# Mutations in an antibody Fv against the copper chaperone CopZ

Target, CopZ from Thermincola: MTSTIFTVEGVACQHCKKAVEMALQTLEGVKNASLNLEAKTVDIEFDPRITNEQRLKDAIKDAGYAVK

Starting Fv: VH: EVQLQQSGPVLVKPGASVKISCKASGYTFTSFQMHWVRQSNGKSLEWIGRIIDDRDYTSYKHNFKDKASLTVDKSSSTAYMELHSLTSEDSAVYYCARLFLDYWGQGTTLTVSS VL: QAVVTQESALTTSPGETVTLTCRSSTGEKMSRYFVNWVQEKPDHLFTGLIAGTDIRVPGVPARFSGSLIGDKAALTITGAQTEDEAIYFCALGRGRRVVFGGGTKLTVL

Modelled complex:
């Protein structure tokens, strides 16, 4: 298991937090995703044998949020 | 208070293009996606597409890829939808709706008549 | 291409509890969707009620609640009021796409 943190733009509310977390948690290989609205960061725990950081970023982008 | 104010009703001939505006107020415009939806015959809703910024995170329902072009003007907090090559089948009420469909514009009636 | 199914019409009375449902033709669990509920009142007045299955939009009365029940998403109105007479749409979001249900016309007496 590996962890990473991304800065996510365009998150402003609890619905945004749930949307990003759900987009990540439904990906195969993701164990946990926790977005901090104040910091605008998402902390992701994942299995690097199943997924990777680019696929995590793509999932956030598909949900409609930019990753820095 | 969140408000989405759309441009007024439009009557055009087949083959025309129109641009519908949606001016947002009461929130940080760049923090929310804008969705576009149409309602035909006063009943069914059909999602057209969404836009997050001008170039990278725009997506469309597949049958609208060549029909609609979504843009934003961040300086005026305004979203736009341009509709191309209009036919009578495009006659409907068009809505902008903020991300999560929580706040909606008042609708813009488009009538395409020869 | 998912078809989203809702009851076409329901009737209730003031003070009663009514539940509207929403499901996808794909058979996937509703927990995989970002589920929205939207109310349409006369003169094309659309407002959001619930997003993310169960999170009320700020300002929406507490009598509106969202949940998952079996293979369906549900909107429950606890103690329906006459002003709740409206058309209710669910919308399912996943990835880049949103799909609307056909809407439920709720009649309150």
């Amino acid at each position: 298991m590996t962890s990473t943190i991304f800065t996510v733009e365009g998150v402003a509310c609890q619905h945004c937090k749930k949307a990003v977390e759900m987009a990540l948690q439904t990906l195969e290989g993701v164990k946990n995703a926790s977005l901090n609205l104040e910091a605008k960061t998402v902390d992701i725990e994942f299995d690097p044998r199943i997924t990777n950081e680019q696929r995590l970023k793509d999932a956030i982008k598909d949900a409609g949020y930019a990753v820095k | 208070e969140v408000q989405l104010q759309q441009s007024g009703p439009v009557l055009v001939k087949p083959g025309a293009s129109v641009k519908i505006s949606c001016k947002a107020s009461g929130y940080t415009f760049t923090s929310f996606q804008m969705h576009w939806v149409r309602q035909s015959n006063g009943k069914s809703l059909e999602w057209i597409g969404r836009i997050i910024d001008d170039r990278d995170y725009t997506s469309y329902k597949h049958n609208f890829k060549d029909k609609a072009s979504l843009t934003v003007d961040k300086s005026s907090s305004t979203a736009y939808m341009e509709l191309h090559s209009l036919t009578s089948e495009d006659s409907a009420v068009y809505y902008c709706a903020r991300l999560f469909l929580d706040y909606w514009g008042q609708g813009t009636t488009l009538t395409v008549s020869s | 291409q998912a078809v989203v199914t809702q009851e076409s019409a329901l009737t209730t009375s003031p003070g009663e509890t009514v539940t509207l449902t929403c499901r996808s033709s794909t058979g996937e669990k509703m927990s995989r969707y970002f589920v929205n509920w939207v109310q349409e009142k006369p003169d094309h007045l659309f407002t959001g009620l619930i997003a993310g299955t169960d999170i009320r939009v700020p300002g929406v009365p507490a009598r509106f609640s969202g949940s998952l029940i079996g293979d369906k998403a549900a909107l429950t109105i606890t103690g329906a009021q006459t002003e709740d007479e409206a058309i209710y749409f669910c919308a399912l979001g996943r990835g880049r796409r949103v799909v609307f249900g056909g809407g439920t016309k709720l009649t309150v007496l």

The site spanned a helical stretch from Q14 to T26, a helix end at K61–A63, and adjoining loops, including G64–A66. HC and LC mark the binder's heavy and light chains, each numbered sequentially, and residues without a chain label belong to the target. All structures and binding outcomes were model predictions, and experiments might disagree. Each design was built on and compared with the reference, meaning the best design up to that point.

## HC L99E

HC L99, in CDR-H3, packed against Y65. With glutamate there, the binder was predicted to outperform the starting design, and it became the reference. HC E99 hydrogen-bonded to Y65, suggesting that this tyrosine suited a polar partner. Elsewhere, LC R32 gained packing and a hydrogen bond to the T26 backbone, while HC Q33 stopped packing on G64.

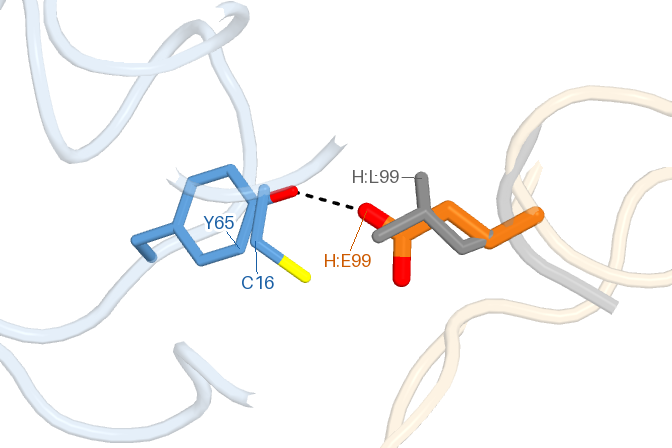
HC L99E beside C16 and Y65, with the old side chain gray, the new one orange and target residues blue. Only one of the repeated predictions is pictured each time, with dashes for its possible hydrogen bonds; the text goes by what most predictions agree on, which may be fewer bonds.

## HC Y57H, E99Y, F100Y; LC Y33A

HC Y57 lay against K61 and G64–A66, HC E99 bonded to Y65, HC F100 covered H15, C16 and A19, and LC Y33 grazed M22. This variant was expected to bind more weakly than the reference. HC H57 had no steady contact, HC Y99 only packed on Y65, and HC Y100 just brushed A19. Any of these losses could have contributed.

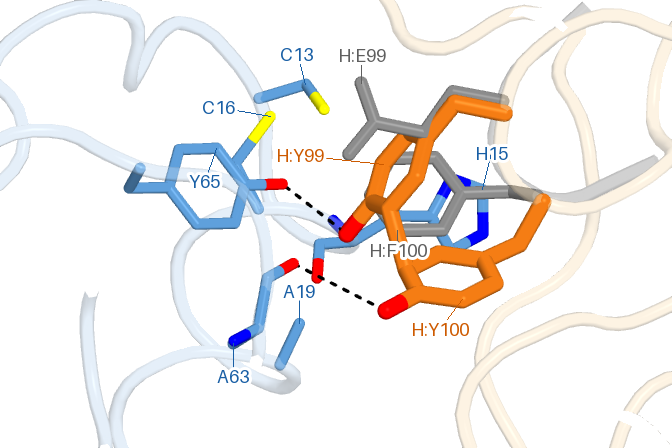
HC F100Y and E99Y near H15, C16, A19 and Y65.

## HC Q33L, Y57Q, F100V; LC I55Q

HC Q33 hydrogen-bonded to the A63 backbone, HC Y57 and F100 provided aromatic packing, and LC I55 rested on Q14, H15 and K18. Introducing these mutations gave much looser predicted binding, with no reliable pose. Leucine could not supply the side-chain hydrogen bond, and the other replacements probably reduced nonpolar packing.

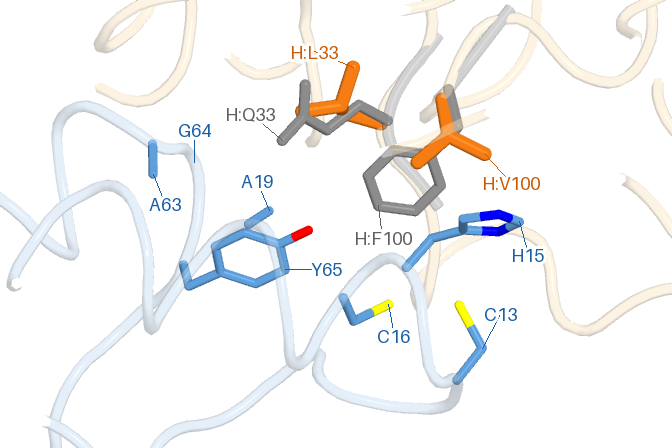
HC F100V and Q33L, overlaid on the reference pose, near H15, C16, A63 and G64.

## HC F100R; LC R32T, I55T

HC F100 and LC I55 shared H15, while LC R32 reached T26. The binder carrying these mutations fell far below the reference in predicted binding and could not be placed with confidence. Arginine may have suited the largely nonpolar C16–A19 patch poorly, and both threonines had less reach.

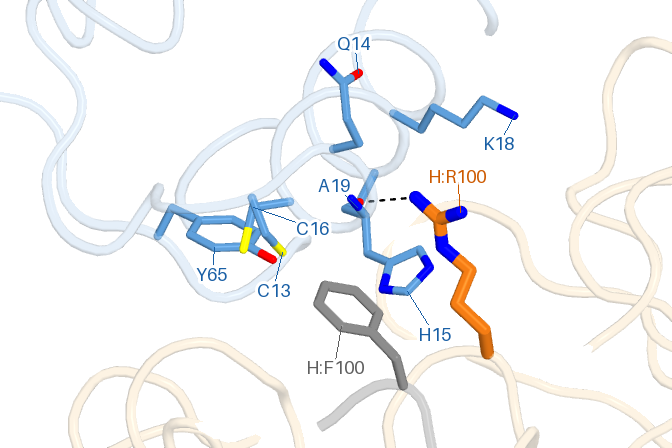
HC F100R near H15, C16, K18 and A19.

## HC E99Y, F100W; LC S31G, R96V

HC E99 and F100 held Y65 and the H15 helix, LC S31 skimmed M22, and LC R96 formed a salt bridge with D62. Far weaker binding was expected of this variant, whose pose was uncertain. Valine removed the charge facing D62, and the enlarged CDR-H3 may have been crowded.

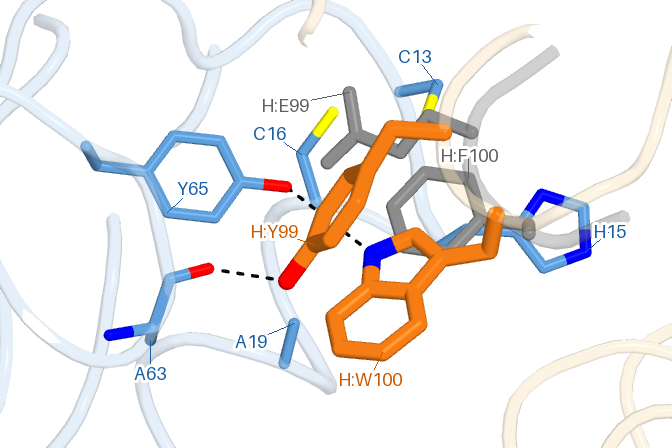
HC F100W and E99Y near H15, C16, A19 and Y65.

## HC Y57F; LC G52K, G95T, R96K

HC Y57 packed along G64–A66, the LC G52 backbone hydrogen-bonded to K18, and LC G95 and R96 faced D62. These mutations loosened predicted binding sharply and left no dependable pose. Replacing glycines may have strained the loops, and LC K52 added positive charge near K18.

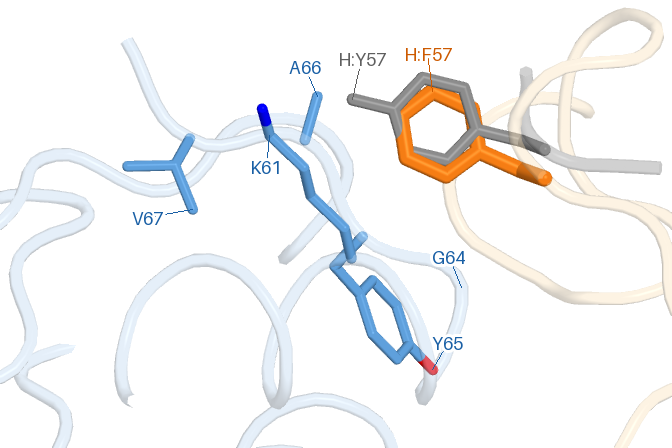
HC Y57F near K61, G64, Y65 and A66.

## HC R50I

HC R50, in CDR-H2, hydrogen-bonded to the backbones of D62 and A63. With isoleucine, the binder was predicted to underperform the reference. HC I50 made no lasting contact. Carbonyls at a helix end favor hydrogen-bond donors and positive charge, so losing both likely explained the drop.

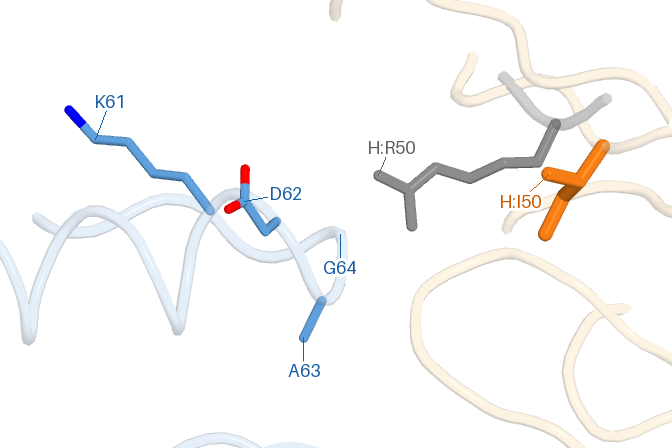
HC R50I near K61, D62, A63 and G64.

## HC D54L; LC I55L, V57I

HC D54 had no steady contact. In CDR-L2, LC I55 packed on Q14, H15 and K18, and LC V57 grazed H15. This variant was expected to bind more tightly and became the reference. LC L55 retained H15 and K18 packing and the backbone hydrogen bond to H15, while LC I57 now packed on H15. HC L54 stayed clear of the target, but HC R55 gained packing on A66. Fuller enclosure of H15 was a plausible cause, though no mutation was isolated.

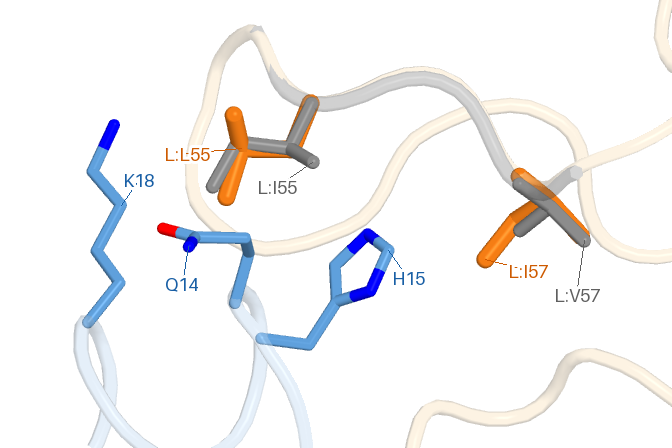
LC I55L and V57I near Q14, H15 and K18.

## HC I52V

HC I52 packed on G64. Introducing valine left predicted binding about steady, and the reference was unchanged. HC V52 only brushed G64, and HC Y57 took over A66 from HC R55. The missing carbon apparently mattered little.

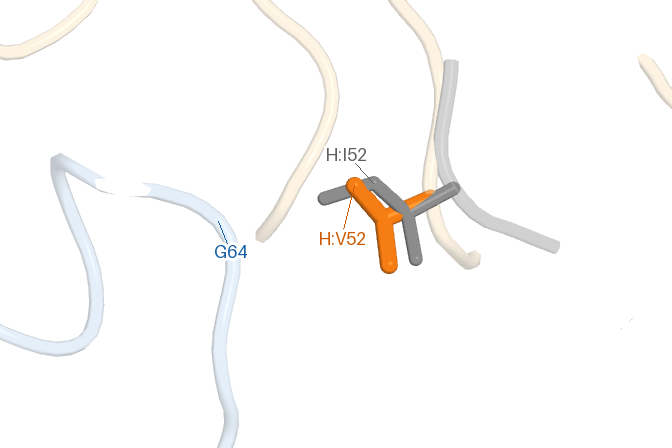
HC I52V beside G64.

## HC R50A, F100I; LC R32S, Y33W

HC R50 bonded to the D62–A63 backbone, HC F100 covered H15 and C16, LC R32 held T26, and LC Y33 skimmed M22. This binder was predicted to trail the reference badly, and its placement was unclear. Removing both arginines and the phenyl ring probably weakened separate anchors at once.

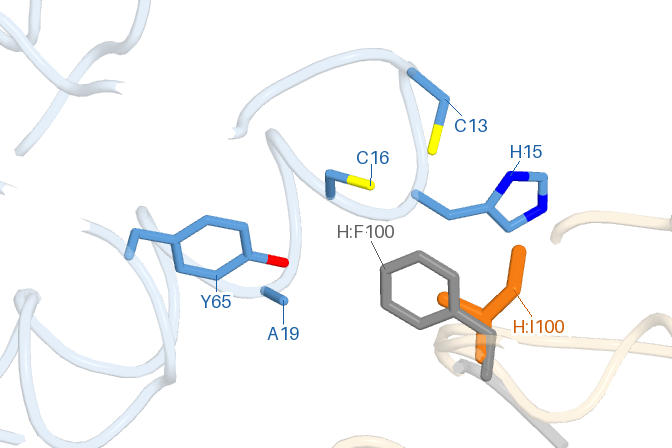
HC F100I near H15, C16 and A19.

## LC L55S, R56F, G95Y

LC L55 packed on H15 and K18, LC R56 brushed H15, and LC G95 lay lightly against D62 and A63. The variant was expected to bind much more weakly, and no trustworthy pose emerged. Serine likely left H15 less covered, and tyrosine may have been too bulky for the glycine's place.

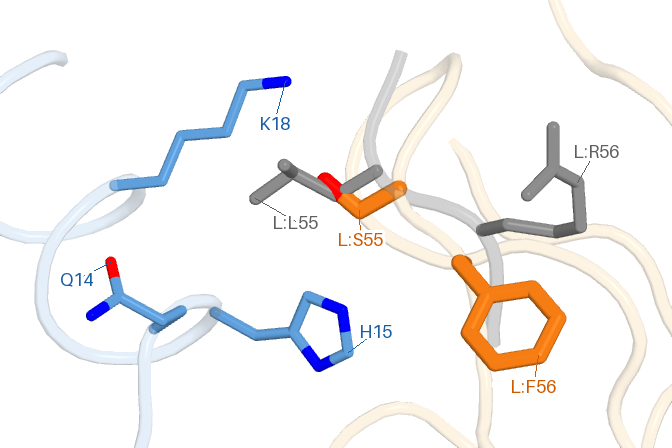
LC L55S and R56F near Q14, H15 and K18.

## HC R50H, F100T; LC Y33K, G95K

HC R50 held the D62–A63 backbone and HC F100 held H15 and C16, while LC Y33 and G95 made glancing contacts. These mutations gave far looser predicted binding. HC H50 merely grazed G64, HC T100 grazed H15, and LC L55 lost its hydrogen bond. New contacts from HC F32 to A12 and C13, and from HC Q33 to G64, apparently could not compensate.

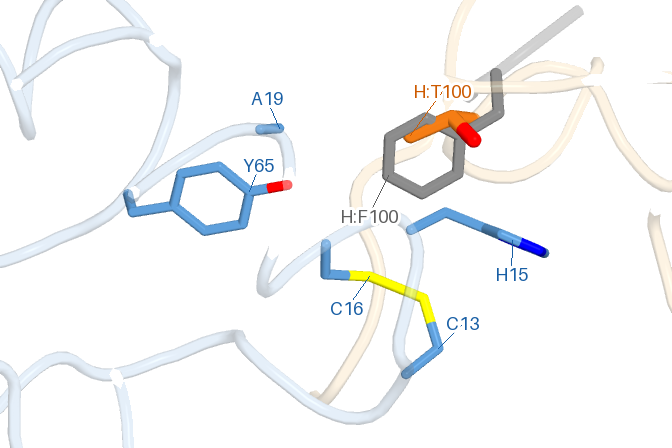
HC F100T near H15, C16 and A19.

## HC Y57F, F100S; LC D54F

HC Y57 packed on K61, HC F100 covered H15 and C16, and LC D54 formed a salt bridge with K18. With these mutations, the binder ranked far below the reference in predicted binding and lacked a credible pose. Losing both the ring and the charge pair probably undermined its hold on that helix.

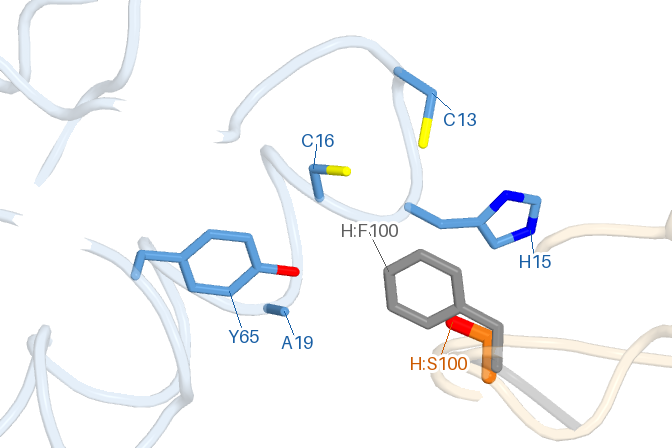
HC F100S, overlaid on the reference pose, near H15, C16 and A19.

## HC S31L, I52V, R55D, Y57S

HC S31 had no steady contact, while HC I52, R55 and Y57 packed on G64, A66 and K61, respectively. This variant was expected to bind about as tightly as the reference, which was retained. HC L31 grazed G10 and HC V52 kept G64, but HC D55 and S57 disengaged, and HC R50 lost its bond to A63. The A66 and K61 contacts therefore seemed dispensable.

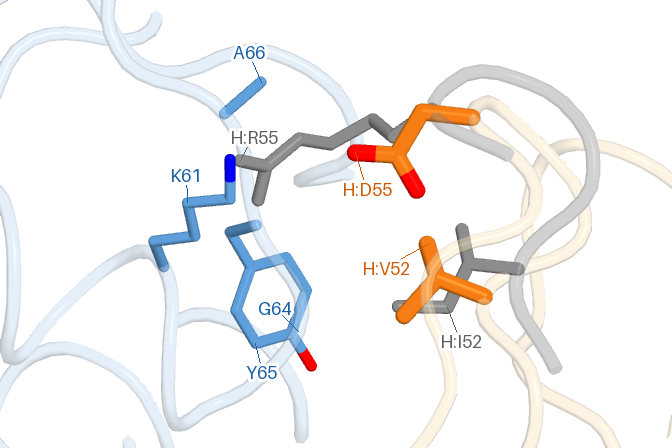
HC R55D and I52V near K61, G64 and A66.

## HC I52V, R55D, L101F; LC K29A

HC I52 packed on G64 and HC R55 on A66, while HC L101 and LC K29 had no steady contacts. Introducing these mutations gave tighter predicted binding, and this design became the reference. HC V52 kept G64 and HC D55 brushed A66. HC Q33 regained G64 packing, and HC R50 lost its A63 bond. Neither HC F101 nor LC A29 engaged the target, and the contacts did not clearly explain the gain.

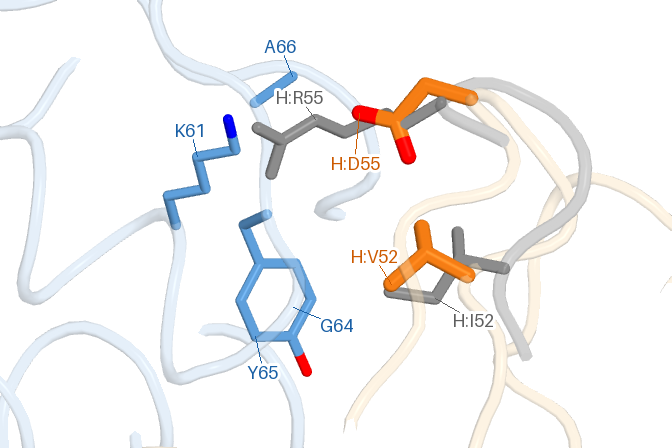
HC R55D and I52V near G64, Y65 and A66.

## LC F34Q, A51Y, P58N, R94Q

LC F34 packed on K18 and A19, framework residue LC A51 sat against H15, LC P58 grazed H15, and LC R94 had no steady contact. This binder was predicted to underperform the reference greatly, with no well-defined pose. Glutamine gave up aromatic packing, and tyrosine may have crowded H15.

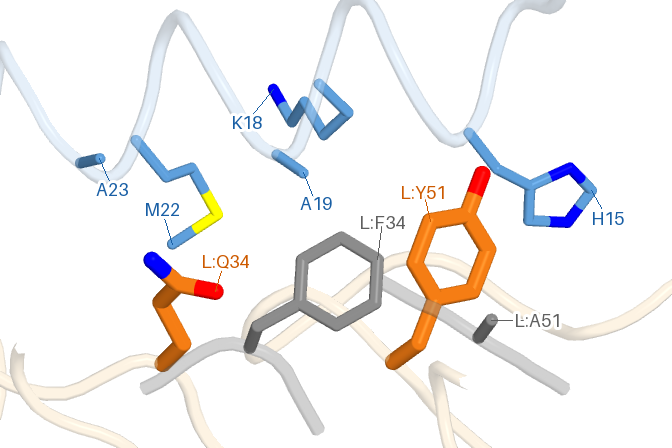
LC F34Q and A51Y near H15, K18 and A19.

## HC R50Y; LC Y33F, L55F

HC R50 bonded to the D62 backbone, LC Y33 skimmed M22, and LC L55 packed on H15 and K18. Much weaker binding was expected of this variant, and its position on CopZ was unresolved. Tyrosine lacked arginine's charge, and a rigid ring may have fitted poorly in the leucine's place.

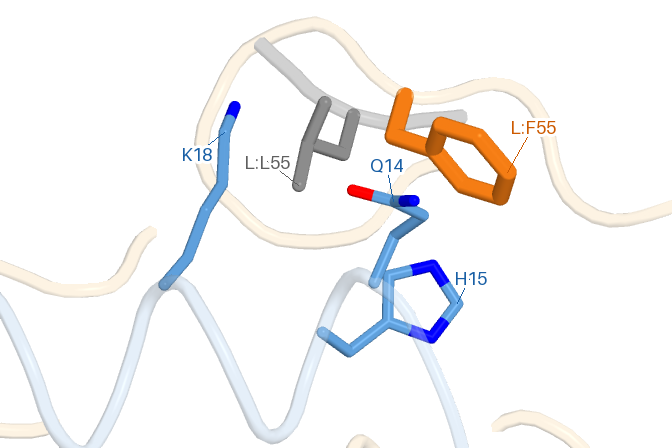
LC L55F near Q14, H15 and K18.

## Final design

The best design carried HC I52V, D54L, R55D, L99E and L101F, plus LC K29A, I55L and V57I. It was predicted to bind far better than the starting Fv, through a confidently modelled interface that also had HC L54 packing on E9 and HC Y57 hydrogen-bonding to D62.

Final Fv: VH: EVQLQQSGPVLVKPGASVKISCKASGYTFTSFQMHWVRQSNGKSLEWIGRIVDLDDYTSYKHNFKDKASLTVDKSSSTAYMELHSLTSEDSAVYYCAREFFDYWGQGTTLTVSS VL: QAVVTQESALTTSPGETVTLTCRSSTGEAMSRYFVNWVQEKPDHLFTGLIAGTDLRIPGVPARFSGSLIGDKAALTITGAQTEDEAIYFCALGRGRRVVFGGGTKLTVL

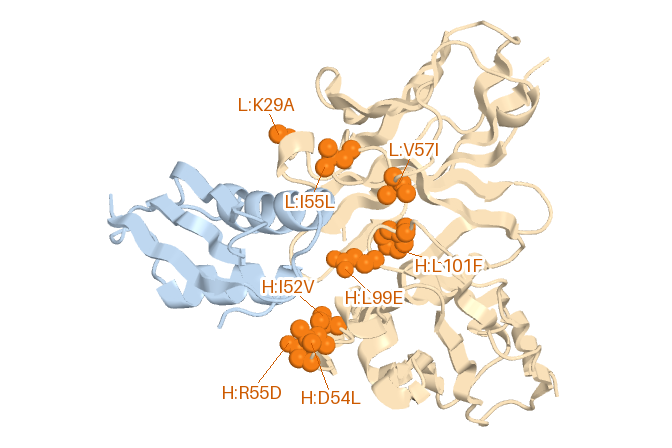
The final complex, with CopZ pale blue, the binder pale orange and side chains that differ from the start as orange spheres.

## What the predictions favored against CopZ

The clearest preferences, each from a single mutation, were polar: glutamate at HC 99 for Y65, and arginine at HC 50 for the backbone around D62. The final interface also retained HC Q33 at A63, LC R96 at D62 and LC R32 at T26.

Around H15, the predictions favored closely fitted nonpolar residues: phenylalanine at HC 100 and LC 34, leucine and isoleucine at LC 55 and 57, and small residues at LC 51 and 52. Aspartate at LC 54 complemented K18. HC 52, 55 and 57 appeared more tolerant.

The changes to avoid were replacing HC R50 or F100, putting polar or aromatic residues at LC 55, and enlarging LC G95. Every design that did so had weaker predicted binding, although only HC R50I was tested alone.